# Mutational analysis of a minibinder against a diguanylate cyclase

The starting design was a 66-residue minibinder, modelled with a loop and a helix lying against a diguanylate cyclase from Oleidesulfovibrio alaskensis.

Target sequence: MAALDLDDFKAVNDVYGHPCGDEVLVHVAHHLASGKRAYDVAARTGGEEFALILPGASAVTARLMVERLLAALRAAPVRCAGTGPLHITFSAGVAVCKGSIPCSAEKLMAFADEALYEAKRAGKNRVMISRKSPGAPYDRSTMVQSQEKQILFSGKE

Starting binder sequence: QESRLFLNLENLEVYLKKKDPGSPEWVLDFRAPGSDDILYRTPPFRNKSDAKFVKEVFKALIERRQ

Co-folded model of the target and the binder:
Amino acid sequence: MAALDLDDFKAVNDVYGHPCGDEVLVHVAHHLASGKRAYDVAARTGGEEFALILPGASAVTARLMVERLLAALRAAPVRCAGTGPLHITFSAGVAVCKGSIPCSAEKLMAFADEALYEAKRAGKNRVMISRKSPGAPYDRSTMVQSQEKQILFSGKE
Amino acid sequence: QESRLFLNLENLEVYLKKKDPGSPEWVLDFRAPGSDDILYRTPPFRNKSDAKFVKEVFKALIERRQ
Repeated sequence: MAALDLDDFKAVNDVYGHPCGDEVLVHVAHHLASGKRAYDVAARTGGEEFALILPGASAVTARLMVERLLAALRAAPVRCAGTGPLHITFSAGVAVCKGSIPCSAEKLMAFADEALYEAKRAGKNRVMISRKSPGAPYDRSTMVQSQEKQILFSGKE
Repeated sequence: QESRLFLNLENLEVYLKKKDPGSPEWVLDFRAPGSDDILYRTPPFRNKSDAKFVKEVFKALIERRQ
């Protein structure tokens, strides 16, 4: 899961008005919906808050995916009526339950929110992974598959 | 069509459903309270376990907004 918050969105509303702020929200929503995998789910969870649910993604993979979305958003400015291009960014926190150890939806959200807070404190316009993960994962079948897949991914394709 | 639309999590109910009767595929339906109209249906999940967990995440997200 990734928790996202638009950087300085209040300033967009204050400087350019709420209609422009609404255009920014629509732009970001379309951007996230277009850039996600088909089976990912994107949602707006508050005024300037968004969430991405990334089934099966590791924390590293989820961060890379969200960082790609952030980079693409930076490169796609929003144009409100009567304005020049507006460059929008977000801060994000990523959290994943490790291995077969279950974690509650509430814990997952709390971990993502904490990482989001750290991203904002670190200067915004960035993605952070939660440092608080569930217990160590262990999966014997994954280890066996990794050995087989290592042979296939030795770089000789 | 507008299947790529973004959810706004304000006063929504979320339901775990089979895509069709007898289908092995599971989806989440989002509806306004007291309505039978589906505002958004997710693409099919890889398995029921993923669909269930995602439902619980959305329930928690919706409840946090209230």

In the binder's loop, Leu7 and Leu9 formed backbone hydrogen bonds with target Arg44, beside the anchor point of binder Phe6. The helix presented Phe53, Val54, Val57, Phe58, Ala60 and Leu61 to a largely nonpolar surface, while its Arg64 paired with target Asp113.

All structures and binding outcomes were computed rather than measured. Each variant carried mutations in the binder and was compared with its parent, the best design up to that point.

## 1. Position 64

The first variant had glutamate in place of Arg64, which had contacted target Met109 and formed a salt bridge with Asp113. On taking this mutation, the binder was predicted to engage the target less well, and the parent was kept. No reliable pose emerged, but facing one carboxylate with another probably turned attraction into repulsion.

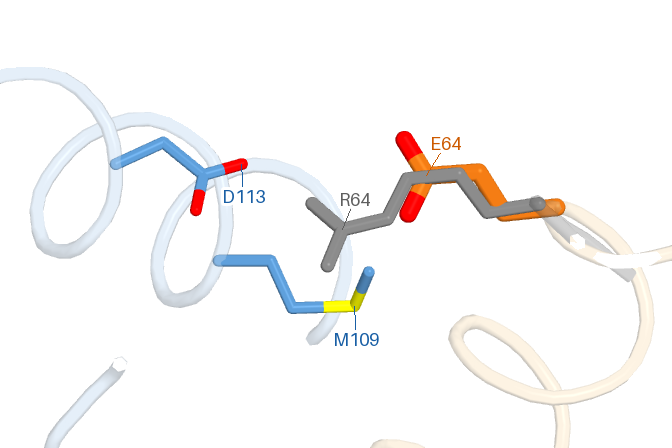
Glutamate in place of Arg64, with the old side chain gray, the new one orange, and target Met109 and Asp113 blue. Throughout, dashed lines are the polar contacts of just the one model drawn; only those that persist from model to model count as bonds in the text.

## 2. Positions 6 and 46

Leucine in place of Phe6 accompanied glutamine in place of Arg46. Phe6 had touched target Ala29, Leu32, Ala42, Ala43, Arg44 and Phe50; Arg46 had no lasting partner. With both installed, the design was modelled as an equivalent binder and was not adopted. Leucine gave up target Ala43 and Arg44 but reached Ala33, and binder Tyr40 met target Val41, possibly compensating.

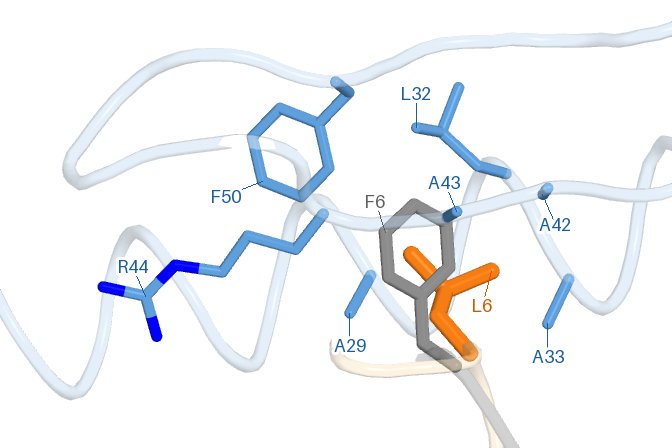
Leucine in place of Phe6, with target residues including Ala29, Leu32, Ala33 and Phe50.

## 3. Positions 6 and 8

Asparagine in place of Phe6 removed the same ring, while aspartate in place of Asn8 altered a residue that had grazed target Arg44. Binding was expected to be on par with that of the parent, which remained. Asn6 hydrogen-bonded to the backbone of target Ala42, Asp8 formed a salt bridge with target Arg44, and binder Leu5 reached target Ala29. These gains plausibly offset the lost aromatic packing.

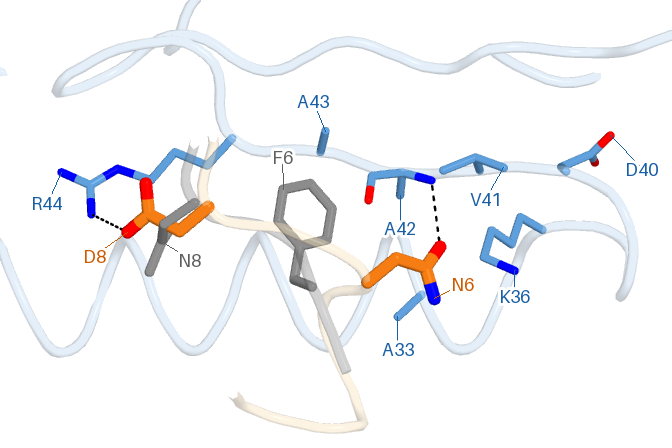
Asparagine in place of Phe6 and aspartate in place of Asn8, with target residues including Ala42 and Arg44.

## 4. Positions 58 and 61

This variant carried asparagine in place of Phe58 and methionine in place of Leu61. Phe58 had covered target Val41, Ala43 and Ile53, and Leu61 had met Thr45 and Met109. The mutations reduced predicted affinity and were dropped. The pose was uncertain; a small amide probably covered the nonpolar strands poorly, although methionine may have contributed.

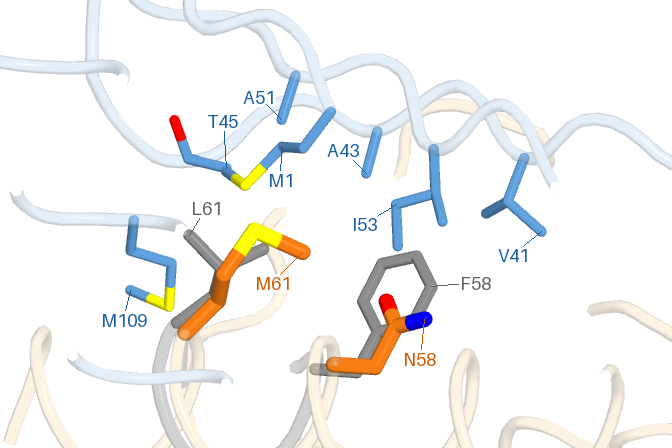
Asparagine in place of Phe58 and methionine in place of Leu61, with target residues including Val41, Ile53 and Met109.

## 5. Positions 45 and 61

Histidine in place of Phe45, which had brushed target Val41 and Pro55, came with phenylalanine in place of Leu61, the neighbour of target Thr45 and Met109. The pair hindered modelled binding and was discarded. Without a dependable structure, the loss could not be traced to either mutation.

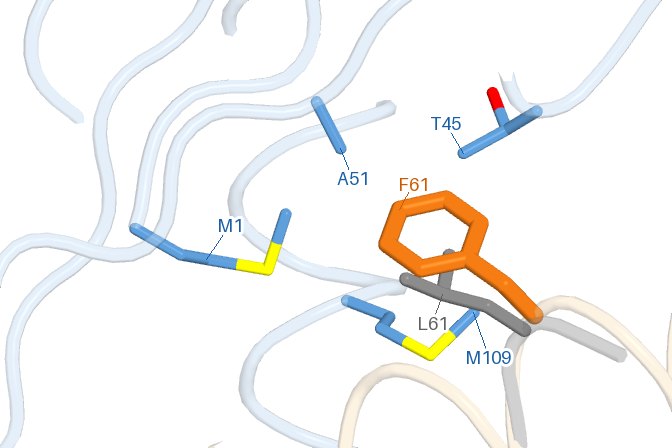
Phenylalanine in place of Leu61, with target Met1, Thr45, Ala51 and Met109.

## 6. Positions 7 and 57

Isoleucine was introduced in place of both Leu7 and Val57. Leu7 had contacted target Ala43 and the Arg44 backbone, and Val57 had rested against target Ala105. With these mutations, predicted engagement was enhanced, and the variant became the parent.

Ile7 preserved the loop contacts, whereas Ile57 added target Ile53 and Leu108; binder Thr42 also met target Val41. The extra carbon at position 57 may have filled space between the target's strand and helix, though neither mutation was tested alone.

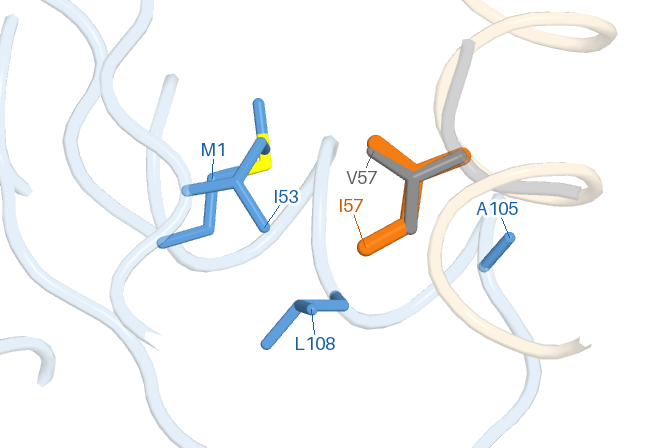
Isoleucine in place of Val57, with target Met1, Ile53, Ala105 and Leu108.

## 7. Positions 45 and 64

Isoleucine in place of Phe45 was combined with tyrosine in place of Arg64. Phe45 had lain against target Val41 and Pro55, and Arg64 against Met109 and Asp113. With both installed, the design was predicted to be a far inferior binder and was rejected. It could not be placed reliably, but losing the charge that paired with target Asp113 was one likely cost.

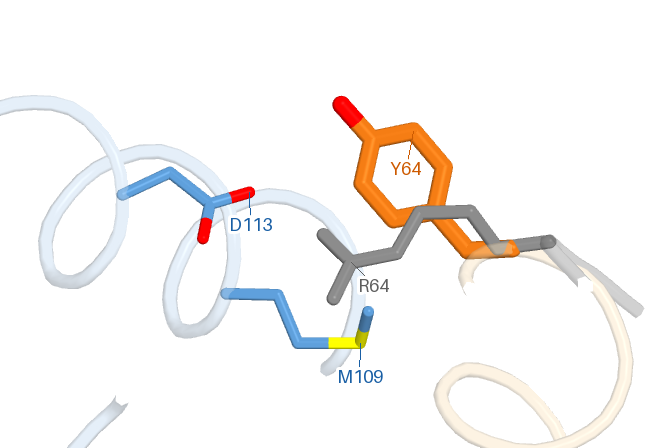
Tyrosine in place of Arg64, with target Met109 and Asp113.

## 8. Position 58

Tryptophan in place of Phe58 enlarged the ring over target Val41, Ala43 and Ile53. Expected binding was comparable to that of the parent, which was retained. Of those partners, tryptophan kept only Val41. Binder Ile7 and Leu9 lost target Ala43, and binder Thr42 lost Val41, while binder Asp50 and Val54 gained target Pro55. The interface apparently shifted to accommodate the bulk.

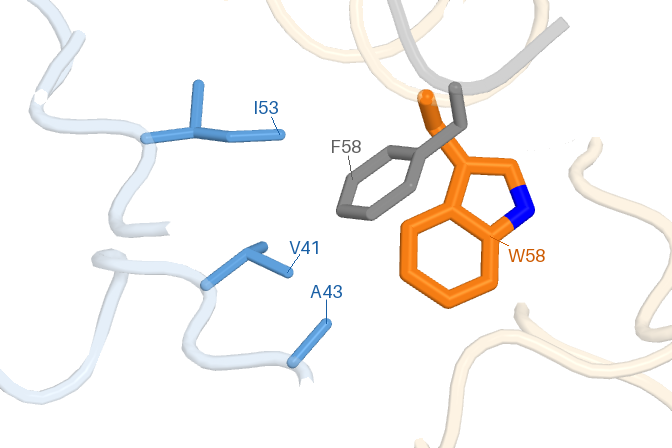
Tryptophan in place of Phe58, with target Val41, Ala43 and Ile53.

## 9. Positions 1 and 58

Threonine in place of Gln1, which lacked a stable contact, accompanied tyrosine in place of Phe58, over target Val41, Ala43 and Ile53. The mutations lowered computed affinity and were not kept. Although the pose was unresolved, burying a hydroxyl against nonpolar side chains seemed the likelier cause.

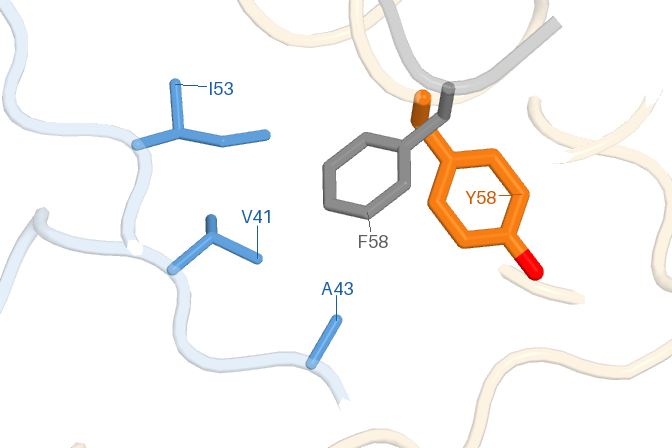
Tyrosine in place of Phe58, with target Val41, Ala43 and Ile53.

## 10. Positions 54 and 64

This variant had methionine in place of Val54, which had touched target Ile53, and tyrosine in place of Arg64, the partner of target Met109 and Asp113. Together they hindered predicted binding, and the parent stood.

Met54 and Tyr64 retained the nonpolar contacts, but the original salt bridge disappeared and binder Phe6, Ile7 and Thr42 lost some packing. New salt bridges from binder Arg65 to target Glu49 and Asp113 apparently did not compensate.

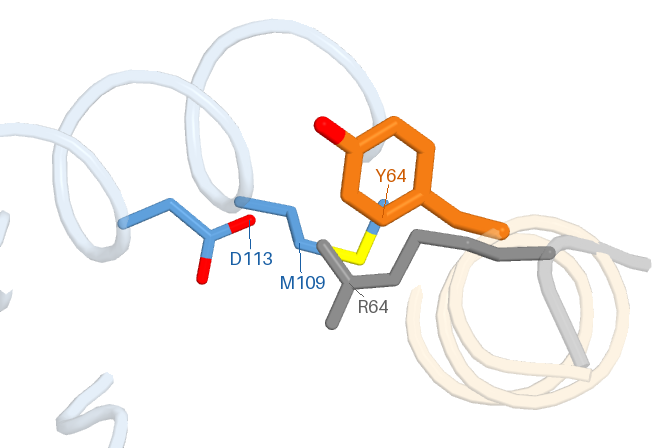
Tyrosine in place of Arg64, with target Met109 and Asp113.

## 11. Positions 45 and 50

Arginine in place of Phe45 came with glutamate in place of Asp50. Only Phe45 had steadily contacted the target, at Val41 and Pro55. When the binder took on both, predicted engagement was impaired, so neither was retained. Arg45 merely skimmed target Tyr39 and Pro55, as Glu50 did target Gly56, suggesting that useful nonpolar packing had been lost.

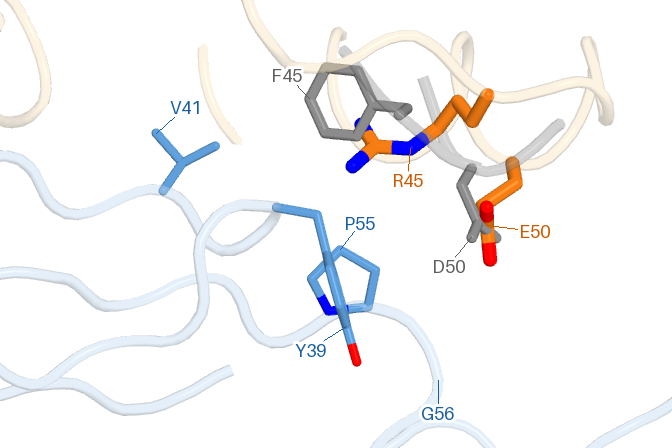
Arginine in place of Phe45 and glutamate in place of Asp50, with target Tyr39, Val41, Pro55 and Gly56.

## 12. Positions 1 and 56

Histidine in place of Gln1 was paired with aspartate in place of Glu56. Gln1 had no regular partner, and Glu56 had only grazed target Ala105. With both installed, the design was computed to be an equivalent binder and was set aside. Both positions stayed peripheral, which probably explained the result, although binder Ile57 lost target Leu108.

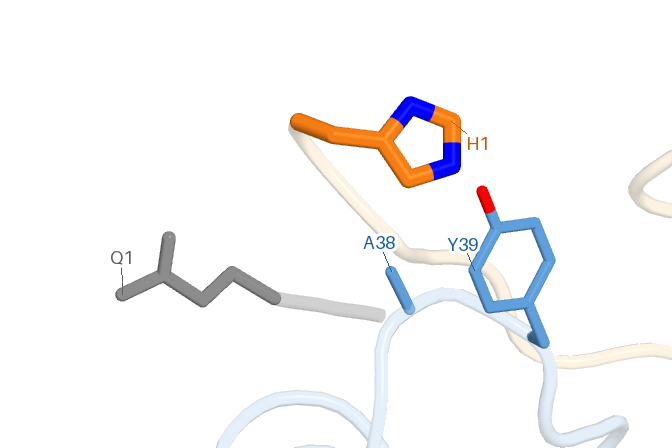
Histidine in place of Gln1, with the old binder laid onto the new pose and target Ala38 and Tyr39 shown.

## 13. Position 61

Tyrosine was introduced in place of Leu61, which had contacted target Thr45 and Met109. Binding was expected to be stronger than the parent's, and the mutation was carried forward. Tyr61 kept both partners and added target Met1 and Ala51, while binder Ile57 exchanged target Leu108 for Met109.

The longer side chain probably covered the strands more fully. Phenylalanine here had fared worse in variant 5, so the hydroxyl, the accompanying histidine or the different parent may have mattered.

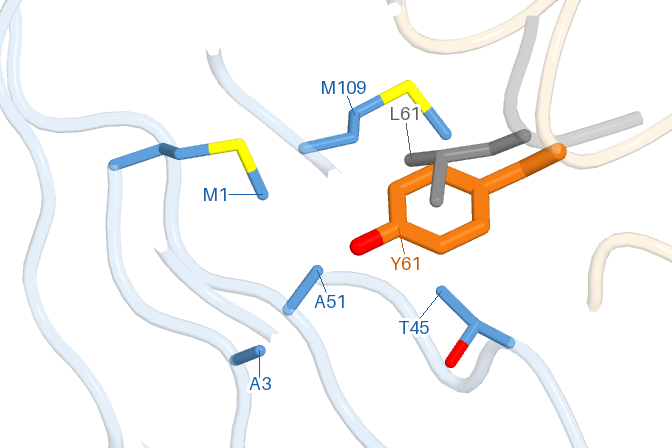
Tyrosine in place of Leu61, with target Met1, Ala3, Thr45, Ala51 and Met109.

## 14. Positions 57 and 58

Phenylalanine in place of Ile57 accompanied tyrosine in place of Phe58. Ile57 had touched target Met1, Ile53, Ala105 and Met109, and Phe58 had covered Val41, Ala43 and Ile53. The mutations greatly reduced predicted affinity and were discarded. No trustworthy pose was obtained; crowding at position 57 may have compounded an unfavourable hydroxyl at 58.

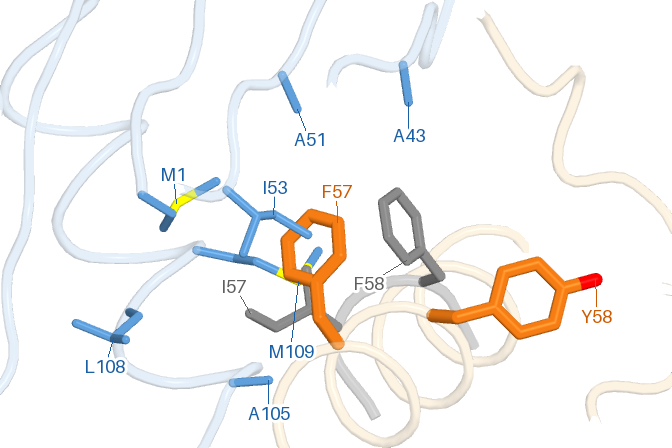
Phenylalanine in place of Ile57 and tyrosine in place of Phe58, with target residues including Ala43, Ile53 and Ala105.

## 15. Positions 45 and 61

This variant carried tryptophan in place of Phe45, then lightly touching target Val41, and asparagine in place of Tyr61, which had spanned target Met1, Thr45, Ala51 and Met109. The pair severely hindered modelled binding and was rejected. The arrangement was uncertain, but asparagine was probably too short and polar to replace tyrosine. Tryptophan's share remained unknown.

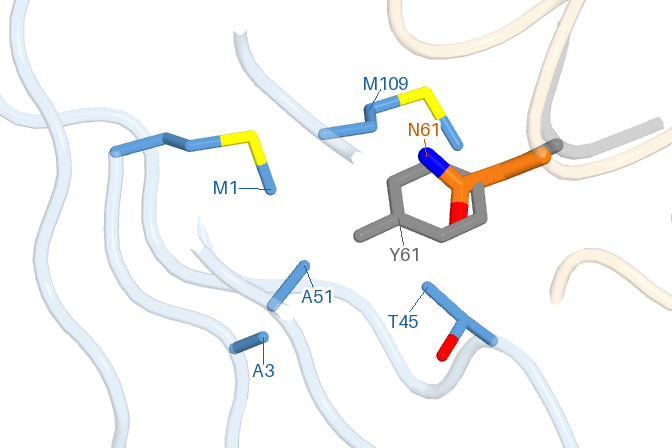
Asparagine in place of Tyr61, with target Met1, Ala3, Thr45, Ala51 and Met109.

## 16. Positions 5 and 6

Glutamate in place of Leu5, which had no persistent contact, came with tryptophan in place of Phe6, still in its original patch around target Ala29 and Ala42. With these mutations, engagement was predicted to be enhanced, giving a new parent.

Trp6 lay against target Ala29, Ala33 and Ala42, Glu5 brushed Ala33, Lys36 and Ala42, and binder Ile7 gained a backbone hydrogen bond to target Ala42. Since tryptophan touched fewer residues than phenylalanine had, the benefit may have come from better backbone pairing or the acid's proximity to target Lys36.

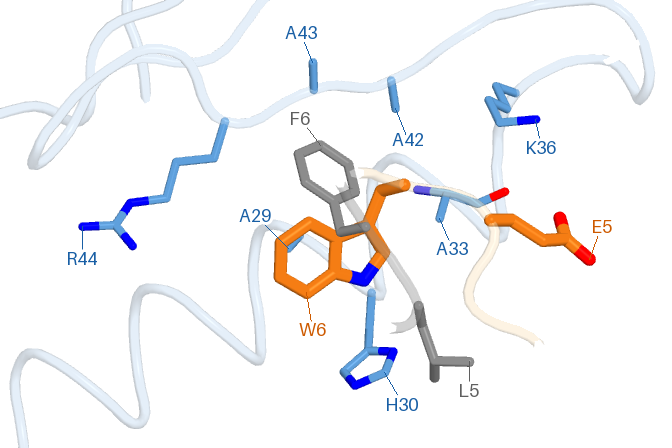
Glutamate in place of Leu5 and tryptophan in place of Phe6, with target residues including Ala29, Ala33, Lys36 and Ala42.

## 17. Positions 8 and 60

Aspartate in place of Asn8, beside target Arg44, was combined with leucine in place of Ala60, against target Met109. With both installed, the design was predicted to be a superior binder and became the parent.

Asp8 again formed a salt bridge with target Arg44, and Leu60 added target Ala105 and Glu106. Together these gains apparently outweighed changes at binder Arg65, which lost its hydrogen bond to the target Thr45 backbone and approached the like-charged Arg44.

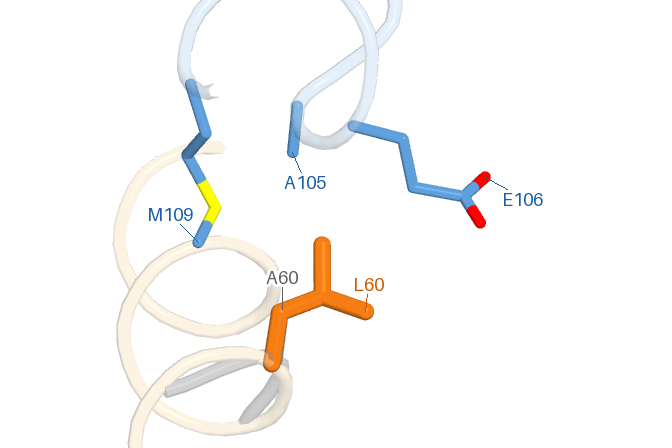
Leucine in place of Ala60, with target Ala105, Glu106 and Met109.

## 18. Positions 19 and 46

Alanine in place of Lys19 and lysine in place of Arg46 altered loop residues without sustained target contacts. Expected binding was on par with the parent's, and neither was adopted. The new residues likewise found no steady partner, consistent with a minor role.

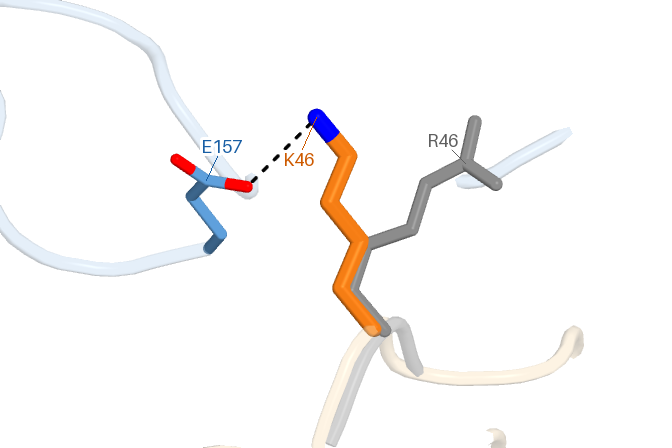
Lysine in place of Arg46, with target Glu157.

## The final design and the target's preferences

Variant 17 was the best overall, with predicted binding far better than that of the starting design. It had acquired Glu5, Trp6, Ile7, Asp8, Ile57, Leu60 and Tyr61, and its interface was modelled with confidence.

Final binder sequence: QESREWIDLENLEVYLKKKDPGSPEWVLDFRAPGSDDILYRTPPFRNKSDAKFVKEIFKLYIERRQ

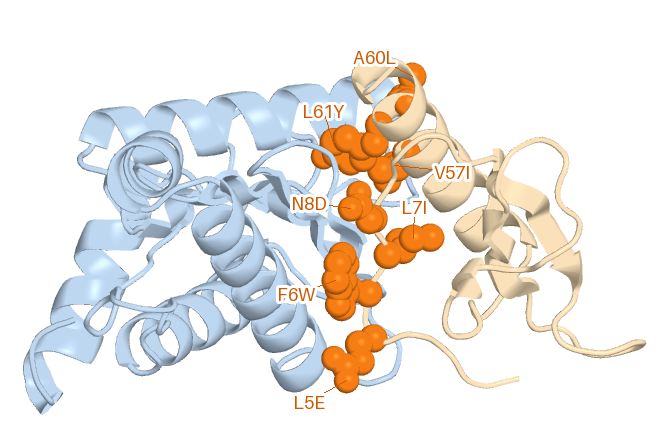
The final complex, with the target pale blue, the binder pale orange, and side chains differing from the start as orange spheres.

The predictions favoured a binder loop whose positions 7 and 9 paired with the target backbone at Ala42 and Arg44, with aspartate at 8 facing the arginine's charge. Position 6 tolerated varied side chains, and did best as tryptophan alongside glutamate at 5.

Along the binder helix, they favoured a fitted hydrophobic face: Phe53 and Val54, isoleucine at 57, phenylalanine at 58, leucine at 60 and tyrosine at 61, followed by arginine at 64 opposite target Asp113. Among the adopted mutations, only Tyr61 was shown to help on its own.

The predictions argued against replacing binder Arg64. Less directly, because the mutations came in pairs, they also disfavoured asparagine or tyrosine at 58, phenylalanine at 57, a short polar residue at 61, and the loss of Phe45.